Biochemist: One arginine stands out on this target, an SGNH hydrolase-type esterase domain-containing protein from Actinomycetota, because a small binder reaches it from several places at once. Here are the two chains.
Target sequence: MDLLGRLPLFRRTQGQVEQYRAAWSAANDAAREAAGPLWVVLGDSAAQGVGASTHLSGYVGVVLTRLQTADGRPWRVLNLSRSGARTREVADVQWPSAAGLGADLVTAVVGGNDALRTPEPQWRQAAVDLCDALPPGAVVATCPRGVFEGKARRVNAVLRERAAERGLRVADLWAHTGPPYRGLYADGFHPNDRGYLQWADALSAALGLQEGGDV
Starting binder, 65 residues: MSEEEKKKKKKGKKEFKPFFSQFVKEILAVAKEDEDSDDDDSINPEEAIEIILNFYPFWYQIFVD

A model of the two together, with the target as the first chain:
Amino acid sequence: MDLLGRLPLFRRTQGQVEQYRAAWSAANDAAREAAGPLWVVLGDSAAQGVGASTHLSGYVGVVLTRLQTADGRPWRVLNLSRSGARTREVADVQWPSAAGLGADLVTAVVGGNDALRTPEPQWRQAAVDLCDALPPGAVVATCPRGVFEGKARRVNAVLRERAAERGLRVADLWAHTGPPYRGLYADGFHPNDRGYLQWADALSAALGLQEGGDV
Amino acid sequence: MSEEEKKKKKKGKKEFKPFFSQFVKEILAVAKEDEDSDDDDSINPEEAIEIILNFYPFWYQIFVD
Repeated sequence: MDLLGRLPLFRRTQGQVEQYRAAWSAANDAAREAAGPLWVVLGDSAAQGVGASTHLSGYVGVVLTRLQTADGRPWRVLNLSRSGARTREVADVQWPSAAGLGADLVTAVVGGNDALRTPEPQWRQAAVDLCDALPPGAVVATCPRGVFEGKARRVNAVLRERAAERGLRVADLWAHTGPPYRGLYADGFHPNDRGYLQWADALSAALGLQEGGDV
Repeated sequence: MSEEEKKKKKKGKKEFKPFFSQFVKEILAVAKEDEDSDDDDSINPEEAIEIILNFYPFWYQIFVD
């Protein structure tokens, strides 16, 4: 159980962790059997939708709807994220487990747990290694604003530089998630439905999709 | 600043103080629980203090601004 899951203040969203994991596990089984373009989702509790009213009201569900609307094809998601995951796990475990699947889109949105728990030198190296491991055209995200901003800003600079060198696209969560913060958080760390629209917009911009198209 | 904005900020400060105080208590309790642990997910007192300090301005803005 990660640090936040050990705090009574986070009990409600922590209750979503297993519920949303199970929902995505079932969705993944269906996606493996379906036809259509494949979006491999890497990351942490944000990719699971923790804080949102349902597992599909986080940024993955919003962006999936926008993708399907924009190009008319039946996009499907294989969500390999894990609540509590840090950048090192995404680079070394999540992406390698999917590298042979022929994904049409890969996104890696991670770093919030590193800002909280990973020493900056180790986080910096993990961000570089993630960018080096991902296929050309994959999307990586800057760490969102909020906590540990000095540390996150410095690692974001390294991530932006390496992503550019590797031909990756950057979803600028930092730029999309700045103050004001009121009304955007479910538990003071995880976004609620409205907060996840900011994350969806950052990914939409990186993908050339229309921003602000909710529901 | 309008009277409505002043009222919102005053209410936000009133709600923030007990919320943040509870967070501090919870983080320090975790650090005490972990004091003899080498677990990857354990925290020590220095980490607990750093977490407290870095969450303060963020949660203040959530409640007040």
That arginine is the target's R117. What surrounds it?

Structural biologist: In the starting model, E47 on binder helix 2 forms a salt bridge with R117, and the backbones of D41 and S42, in the loop between the helices, hydrogen-bond to it. Helix 1 lays F19, F23 and E26 along target L7 to L9, while its E33 and D34 pair with target R6. Helix 2 places F58 and W59 among target G146, V147, Y181, Y185, F10 and G188. All of this, structures and outcomes alike, comes from a prediction model and has not been tested at the bench.

Biochemist: How would you describe the impact of K8→R, D41→E and N54→E on binding?

Structural biologist: Positive, most likely: the variant is predicted to bind better, so it becomes the reference. In the loop, E41 now forms salt bridges with target R86 and R117, where D41 offered R117 only its backbone. On helix 2, E54 still packs on F148 and adds a hydrogen bond to that residue's backbone. On helix 1, R8 packs on target R182 despite the like charge. The acid at 41 probably suits this arginine-rich patch, but the three mutations come together, so none can claim the gain.

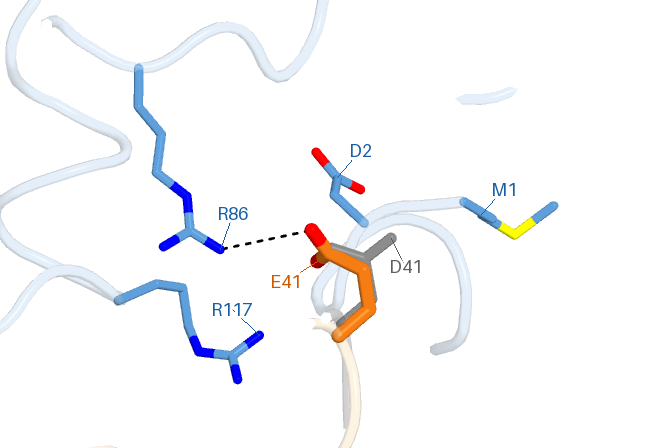
D41→E in the binder loop, old side chain gray and new one orange, with target M1, D2, R86 and R117 in blue. Dashes in these pictures mark polar contacts in a single prediction; the description keeps to bonds found in a majority of the models.

Biochemist: True or false: with E26→A, E54→F and I62→F, the binder no longer binds the target as well as the reference.

Structural biologist: True; it is predicted to bind far less well, and the reference stays. On helix 1, E26 packs on target L7, P8 and L9 and hydrogen-bonds to the backbone of L9; A26 keeps only slight contact. On helix 2, F54 gains a broad set of neighbors, including L116, V147 and F148, and F62 trades Y181 for G188. The extra aromatic contact evidently doesn't compensate, perhaps because alanine has no polar group to replace the glutamate's.

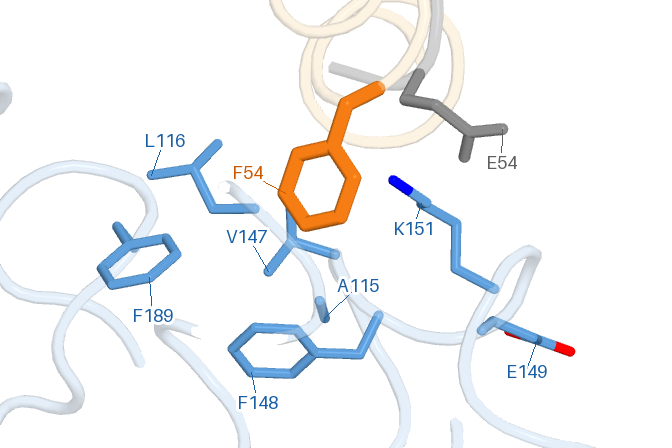
E54→F on helix 2, with target A115, L116, V147, F148, E149, K151 and F189.

Biochemist: Do F55→M, I62→L and D65→L weaken or strengthen the association of the binder with the target?

Structural biologist: They strengthen it, by prediction, and this variant is the new reference. On helix 2, M55 keeps V147 but gives up L116 and F189, while L62 still packs on Y181 and Y185. At the chain's end, L65 makes a backbone hydrogen bond to target R182, which D65 hardly contacts. F23 also reaches F10. The contacts don't show which mutation helps.

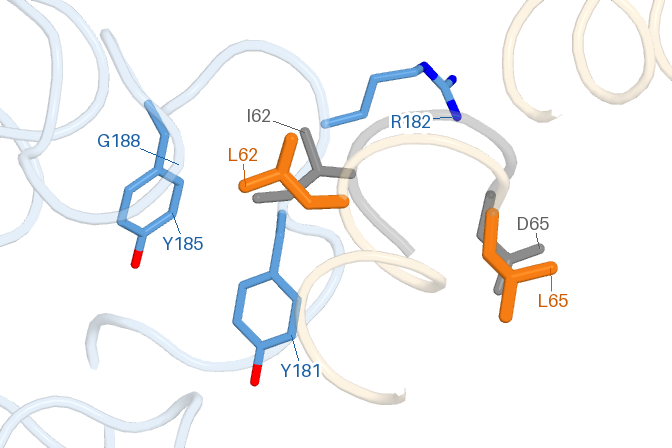
I62→L and D65→L near the end of the binder, with target Y181, R182, Y185 and G188.

Biochemist: Tell me whether I27→L, I43→V and W59→S affect how the binder binds the target.

Structural biologist: They seem to: binding is predicted to weaken greatly, so the reference is unchanged. There, I27 on helix 1 and I43 in the loop both pack on target L3, while W59 on helix 2 packs on F10 and G188 and hydrogen-bonds to the G188 backbone. The model can't place this variant reliably, so there are no new contacts to read. Serine is much smaller than tryptophan, which may matter most, but the set doesn't isolate it.

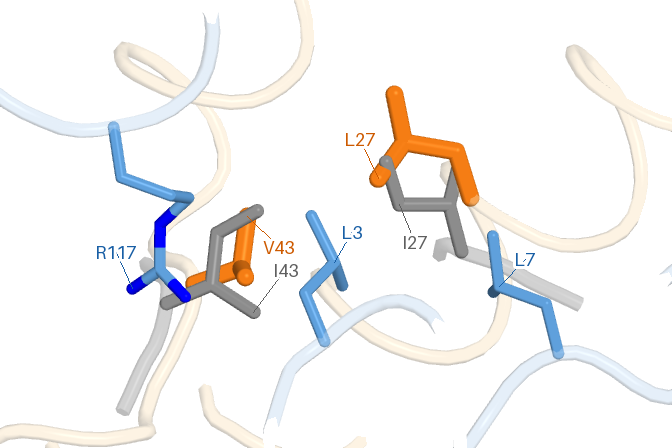
I27→L and I43→V, with target L3, L7 and R117.

Biochemist: Real talk: are R8→E, V30→I and E47→Y bad news for binding?

Structural biologist: Yes, binding is expected to suffer, and the reference holds. Oddly, the contacts look reasonable. E8 forms a salt bridge with target R182, and I30, also on helix 1, adds L7 to V30's contact with R6. On helix 2, Y47 packs on R117 and hydrogen-bonds to the L116 backbone, but the salt bridge to R117 is gone. Losing that charge pair is a plausible cause, though not a proven one.

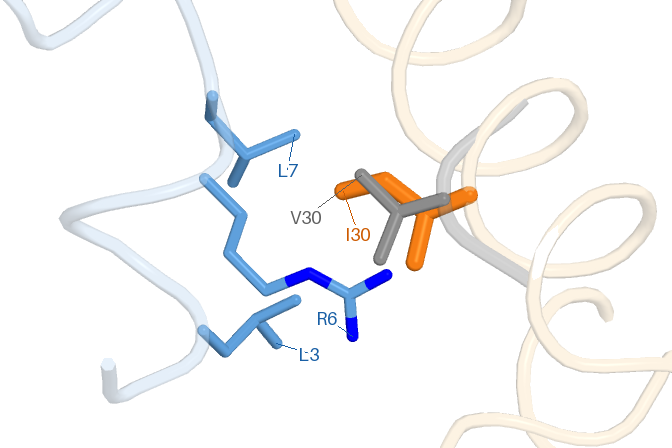
V30→I on helix 1, with target L3, R6 and L7.

Biochemist: How would you describe the impact of E26→A, V30→L and E50→S on binding?

Structural biologist: Negative, most likely; the reference remains in place. A26 again loses the hydrogen bond to the L9 backbone and most of the packing on L7, P8 and L9. L30 gains L7 while keeping R6. On helix 2, S50 hardly meets F148, on which E50 packs. E33 also loses its salt bridge with R6. The smaller side chains at 26 and 50 probably leave contact unfilled, but their shares can't be separated.

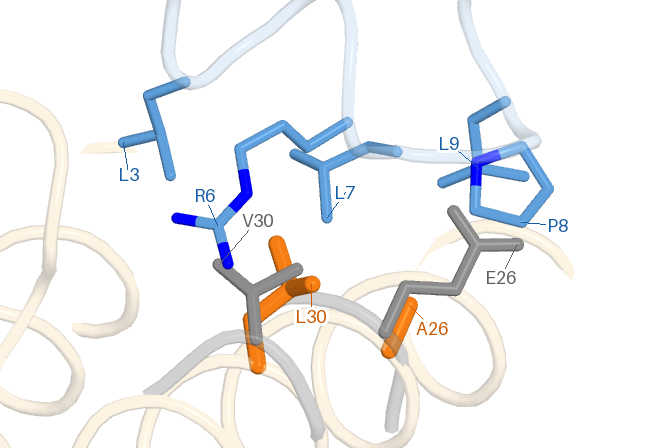
E26→A and V30→L on helix 1, with target L3, R6, L7, P8 and L9.

Biochemist: True or false: with P45→L, W59→S and Q61→E, the binder no longer binds the target as well as the reference.

Structural biologist: True, it is predicted to bind less well, and the reference stays. All three sit on helix 2. Position 45 has no steady target contact before or after, and E61 packs on Y181 just as Q61 does. S59, however, loses everything W59 has at F10 and G188. That points to the missing aromatic bulk as the likeliest cause.

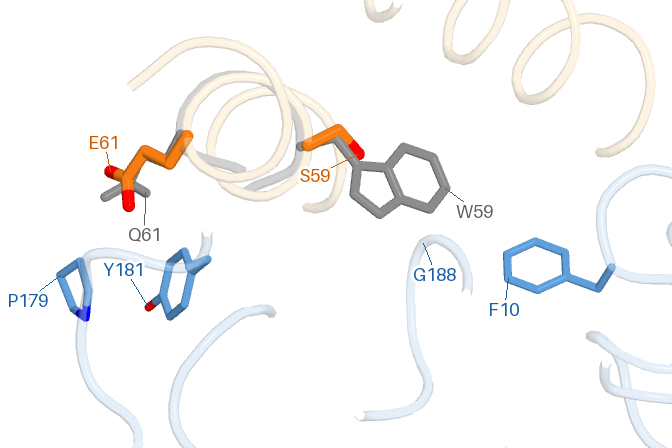
W59→S and Q61→E on helix 2, with target F10, P179, Y181 and G188.

Biochemist: Does the variant with R8→Y, E47→Y and I51→V weaken or strengthen the association with the target?

Structural biologist: It weakens it, according to the model, so the reference carries on. Y8 hydrogen-bonds to R182 and still packs on it. Y47 again swaps the R117 salt bridge for a hydrogen bond to the L116 backbone. Also on helix 2, I51 packs on L116 and F148, but V51 hardly touches the target. Valine's smaller side chain may contribute, as may the lost charge pair.

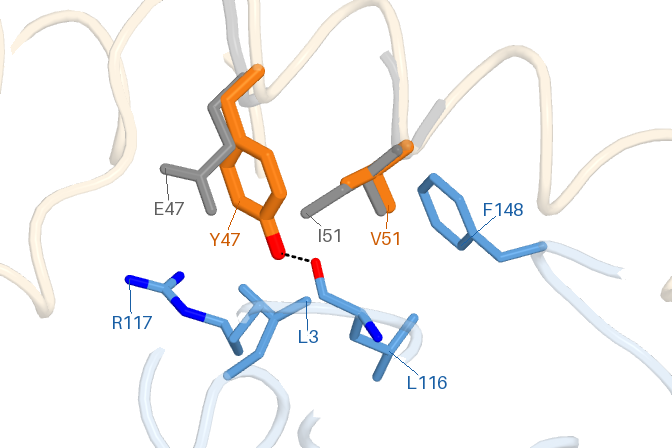
E47→Y and I51→V on helix 2, with target L3, L116, R117 and F148.

Biochemist: Tell me whether R8→D, S42→Y and I43→E affect how the binder binds the target.

Structural biologist: They seem to: binding is predicted to drop sharply, and the reference is kept. D8 gains a salt bridge with R182, and E43 gains one with R117 while still packing on L3. But in the loop, Y42 loses the backbone hydrogen bond to R117, and elsewhere E33 lets go of R6 and E41 of R86. New charge pairs may simply be replacing older ones.

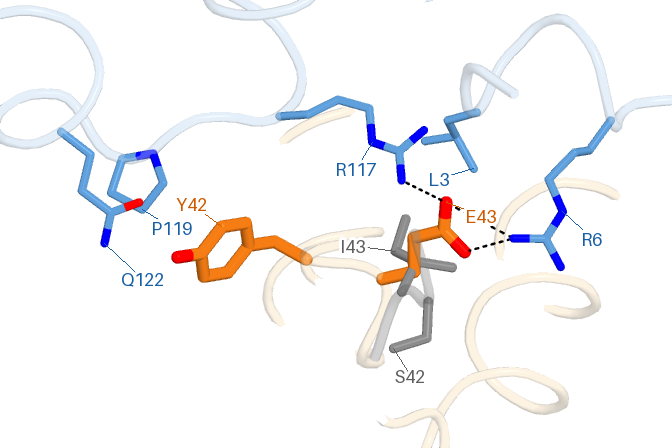
S42→Y and I43→E in the loop, with target L3, R6, R117, P119 and Q122.

Biochemist: Real talk: are R8→S, E47→P and L65→F bad news for binding?

Structural biologist: Yes, binding is expected to suffer badly; the reference stands. The model gives no trustworthy placement, so only the reference's contacts can be described: R8 packing on R182, E47 bridging to R117, and L65's backbone bonded to R182. Proline commonly disrupts helices, and position 47 is in helix 2, so that is a reasonable suspect.

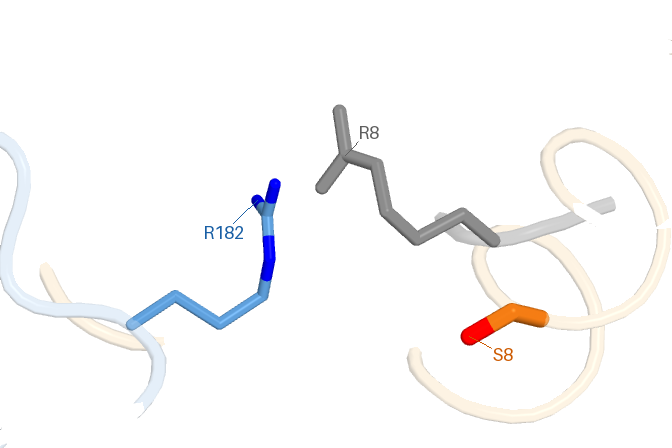
R8→S on helix 1, laid onto the earlier design's pose, with target R182.

Biochemist: How would you describe the impact of F23→V, D34→S and E41→L on binding?

Structural biologist: Negative, most likely, and strongly so; the reference doesn't change. On helix 1, V23 keeps L9 but loses L7 and F10, and S34 gives up the salt bridge with R6. In the loop, L41 packs on R6 but no longer pairs with R86 and R117. Two acids facing arginines are gone, along with an aromatic ring, and any of these losses could matter.

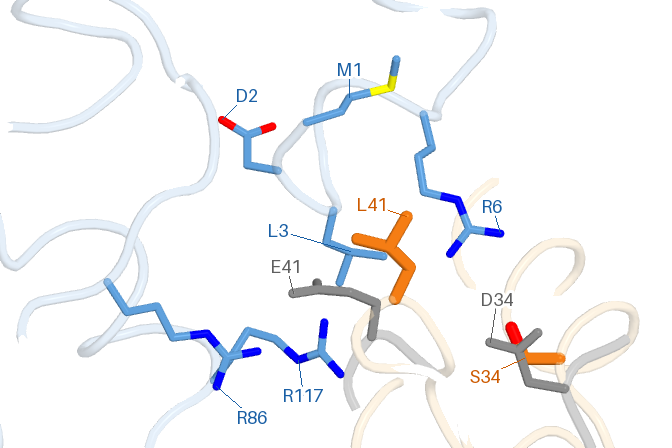
D34→S and E41→L, with target M1, D2, L3, R6, R86 and R117.

Biochemist: True or false: with Q22→F, F23→L and F58→E, the binder no longer binds the target as well as the reference.

Structural biologist: True, it is predicted to bind far less well, and the reference stays. Again the variant has no dependable pose. In the reference, Q22 and F23 on helix 1 pack on L9, with F23 also meeting L7 and F10, and F58 on helix 2 packs on G146, V147, Y181 and Y185. Putting a charge in that largely nonpolar, aromatic pocket is a likely problem.

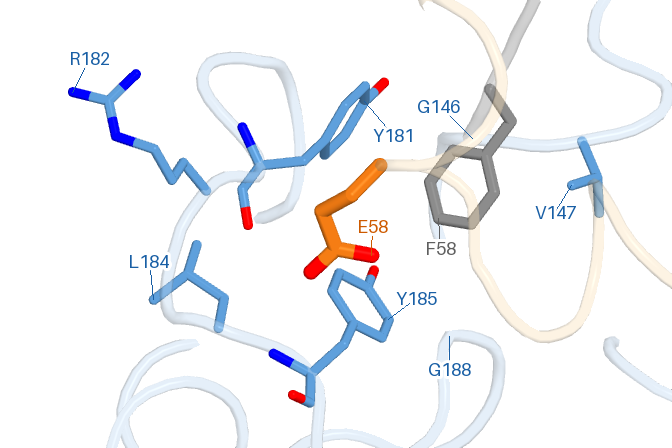
F58→E on helix 2, laid onto the earlier design's pose, with target G146, V147, Y181, R182, L184, Y185 and G188.

Biochemist: Do F23→M, E33→Y and E50→K weaken or strengthen the association of the binder with the target?

Structural biologist: They weaken it, and by a wide margin in the predictions; the reference is retained. M23 keeps only L9. Y33, on helix 1, has no steady contact, so the salt bridge with R6 goes, and D34 loses its own as well. K50 still packs on F148. Losing negative charge near R6 probably hurts, alongside the missing ring at 23.

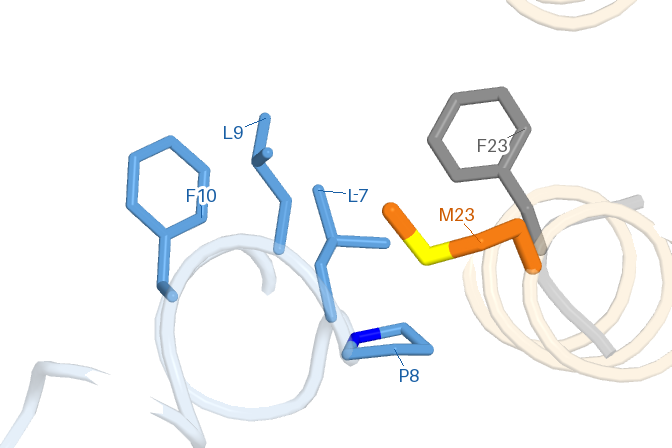
F23→M on helix 1, with target L7, P8, L9 and F10.

Biochemist: Tell me whether F19→G, I27→L and I51→V affect how the binder binds the target.

Structural biologist: They seem to: binding is predicted to weaken greatly, leaving the reference as it was. On helix 1, G19 loses F19's packing on L9, Q22 lets go of L9 too, and R8 leaves R182. L27 actually adds L7 to L3. On helix 2, V51 keeps F148 but not L116. Glycine has no side chain to fill the space, a likely factor.

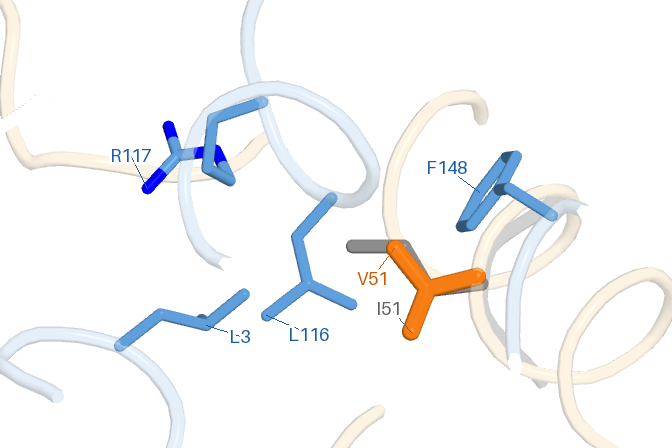
I51→V on helix 2, with target L3, L116, R117 and F148.

Biochemist: Real talk: are F19→L, D40→V and E54→T bad news for binding?

Structural biologist: No, it's neutral news: predicted binding is about the same, so the reference stays. L19 has only slight contact with L9, and V40, in the loop, has no steady contact. T54 packs on V147 and F148 and keeps a hydrogen bond to the F148 backbone. A small polar side chain seems acceptable at 54, at least in this company.

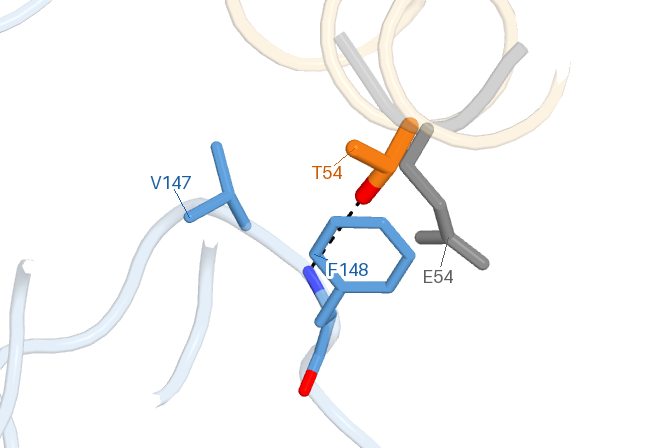
E54→T on helix 2, with target V147 and F148.

Biochemist: So which design finishes ahead?

Structural biologist: The reference set by F55→M, I62→L and D65→L, which also carries K8→R, D41→E and N54→E. It is predicted to bind better than the starting design.
Final binder: MSEEEKKRKKKGKKEFKPFFSQFVKEILAVAKEDEDSDDDESINPEEAIEIILEMYPFWYQLFVL

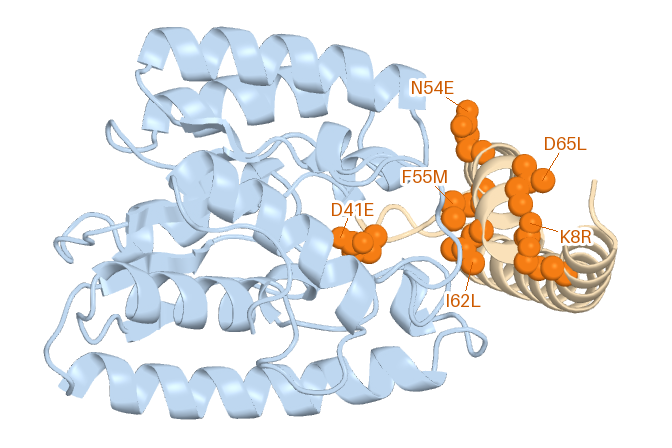
The whole final complex, target pale blue and binder pale orange, with the side chains that differ from the start as orange spheres.

Biochemist: What does this target want from a binder?

Structural biologist: The predictions favor three things. First, keep acids facing the arginines: E33 and D34 for R6, E41 for R86 and R117, E47 for R117. Every variant that replaces one of them is predicted to lose, though always with other mutations present.

Second, keep large nonpolar side chains where they pack: F23 on L7, L9 and F10, F58 near Y181 and Y185, W59 by F10 and G188. Valine, leucine and methionine at 23, glutamate at 58 and serine at 59 all appear in losing sets. I27 and I51 also look worth keeping, with less certainty.

Third, keep E26, whose side chain both packs and hydrogen-bonds to the L9 backbone; alanine there loses in both sets.

Biochemist: And what should a designer avoid?

Structural biologist: Counting contacts as if they were binding. F54 gains neighbors, and acids at 8 gain a salt bridge with R182, yet those sets are predicted to lose. Position 54 accepts glutamate or threonine, and leucine at 62 and 65 belongs to a winning set, while phenylalanine at either appears only in losing ones. Since the mutations always travel in threes, these are leads to test singly.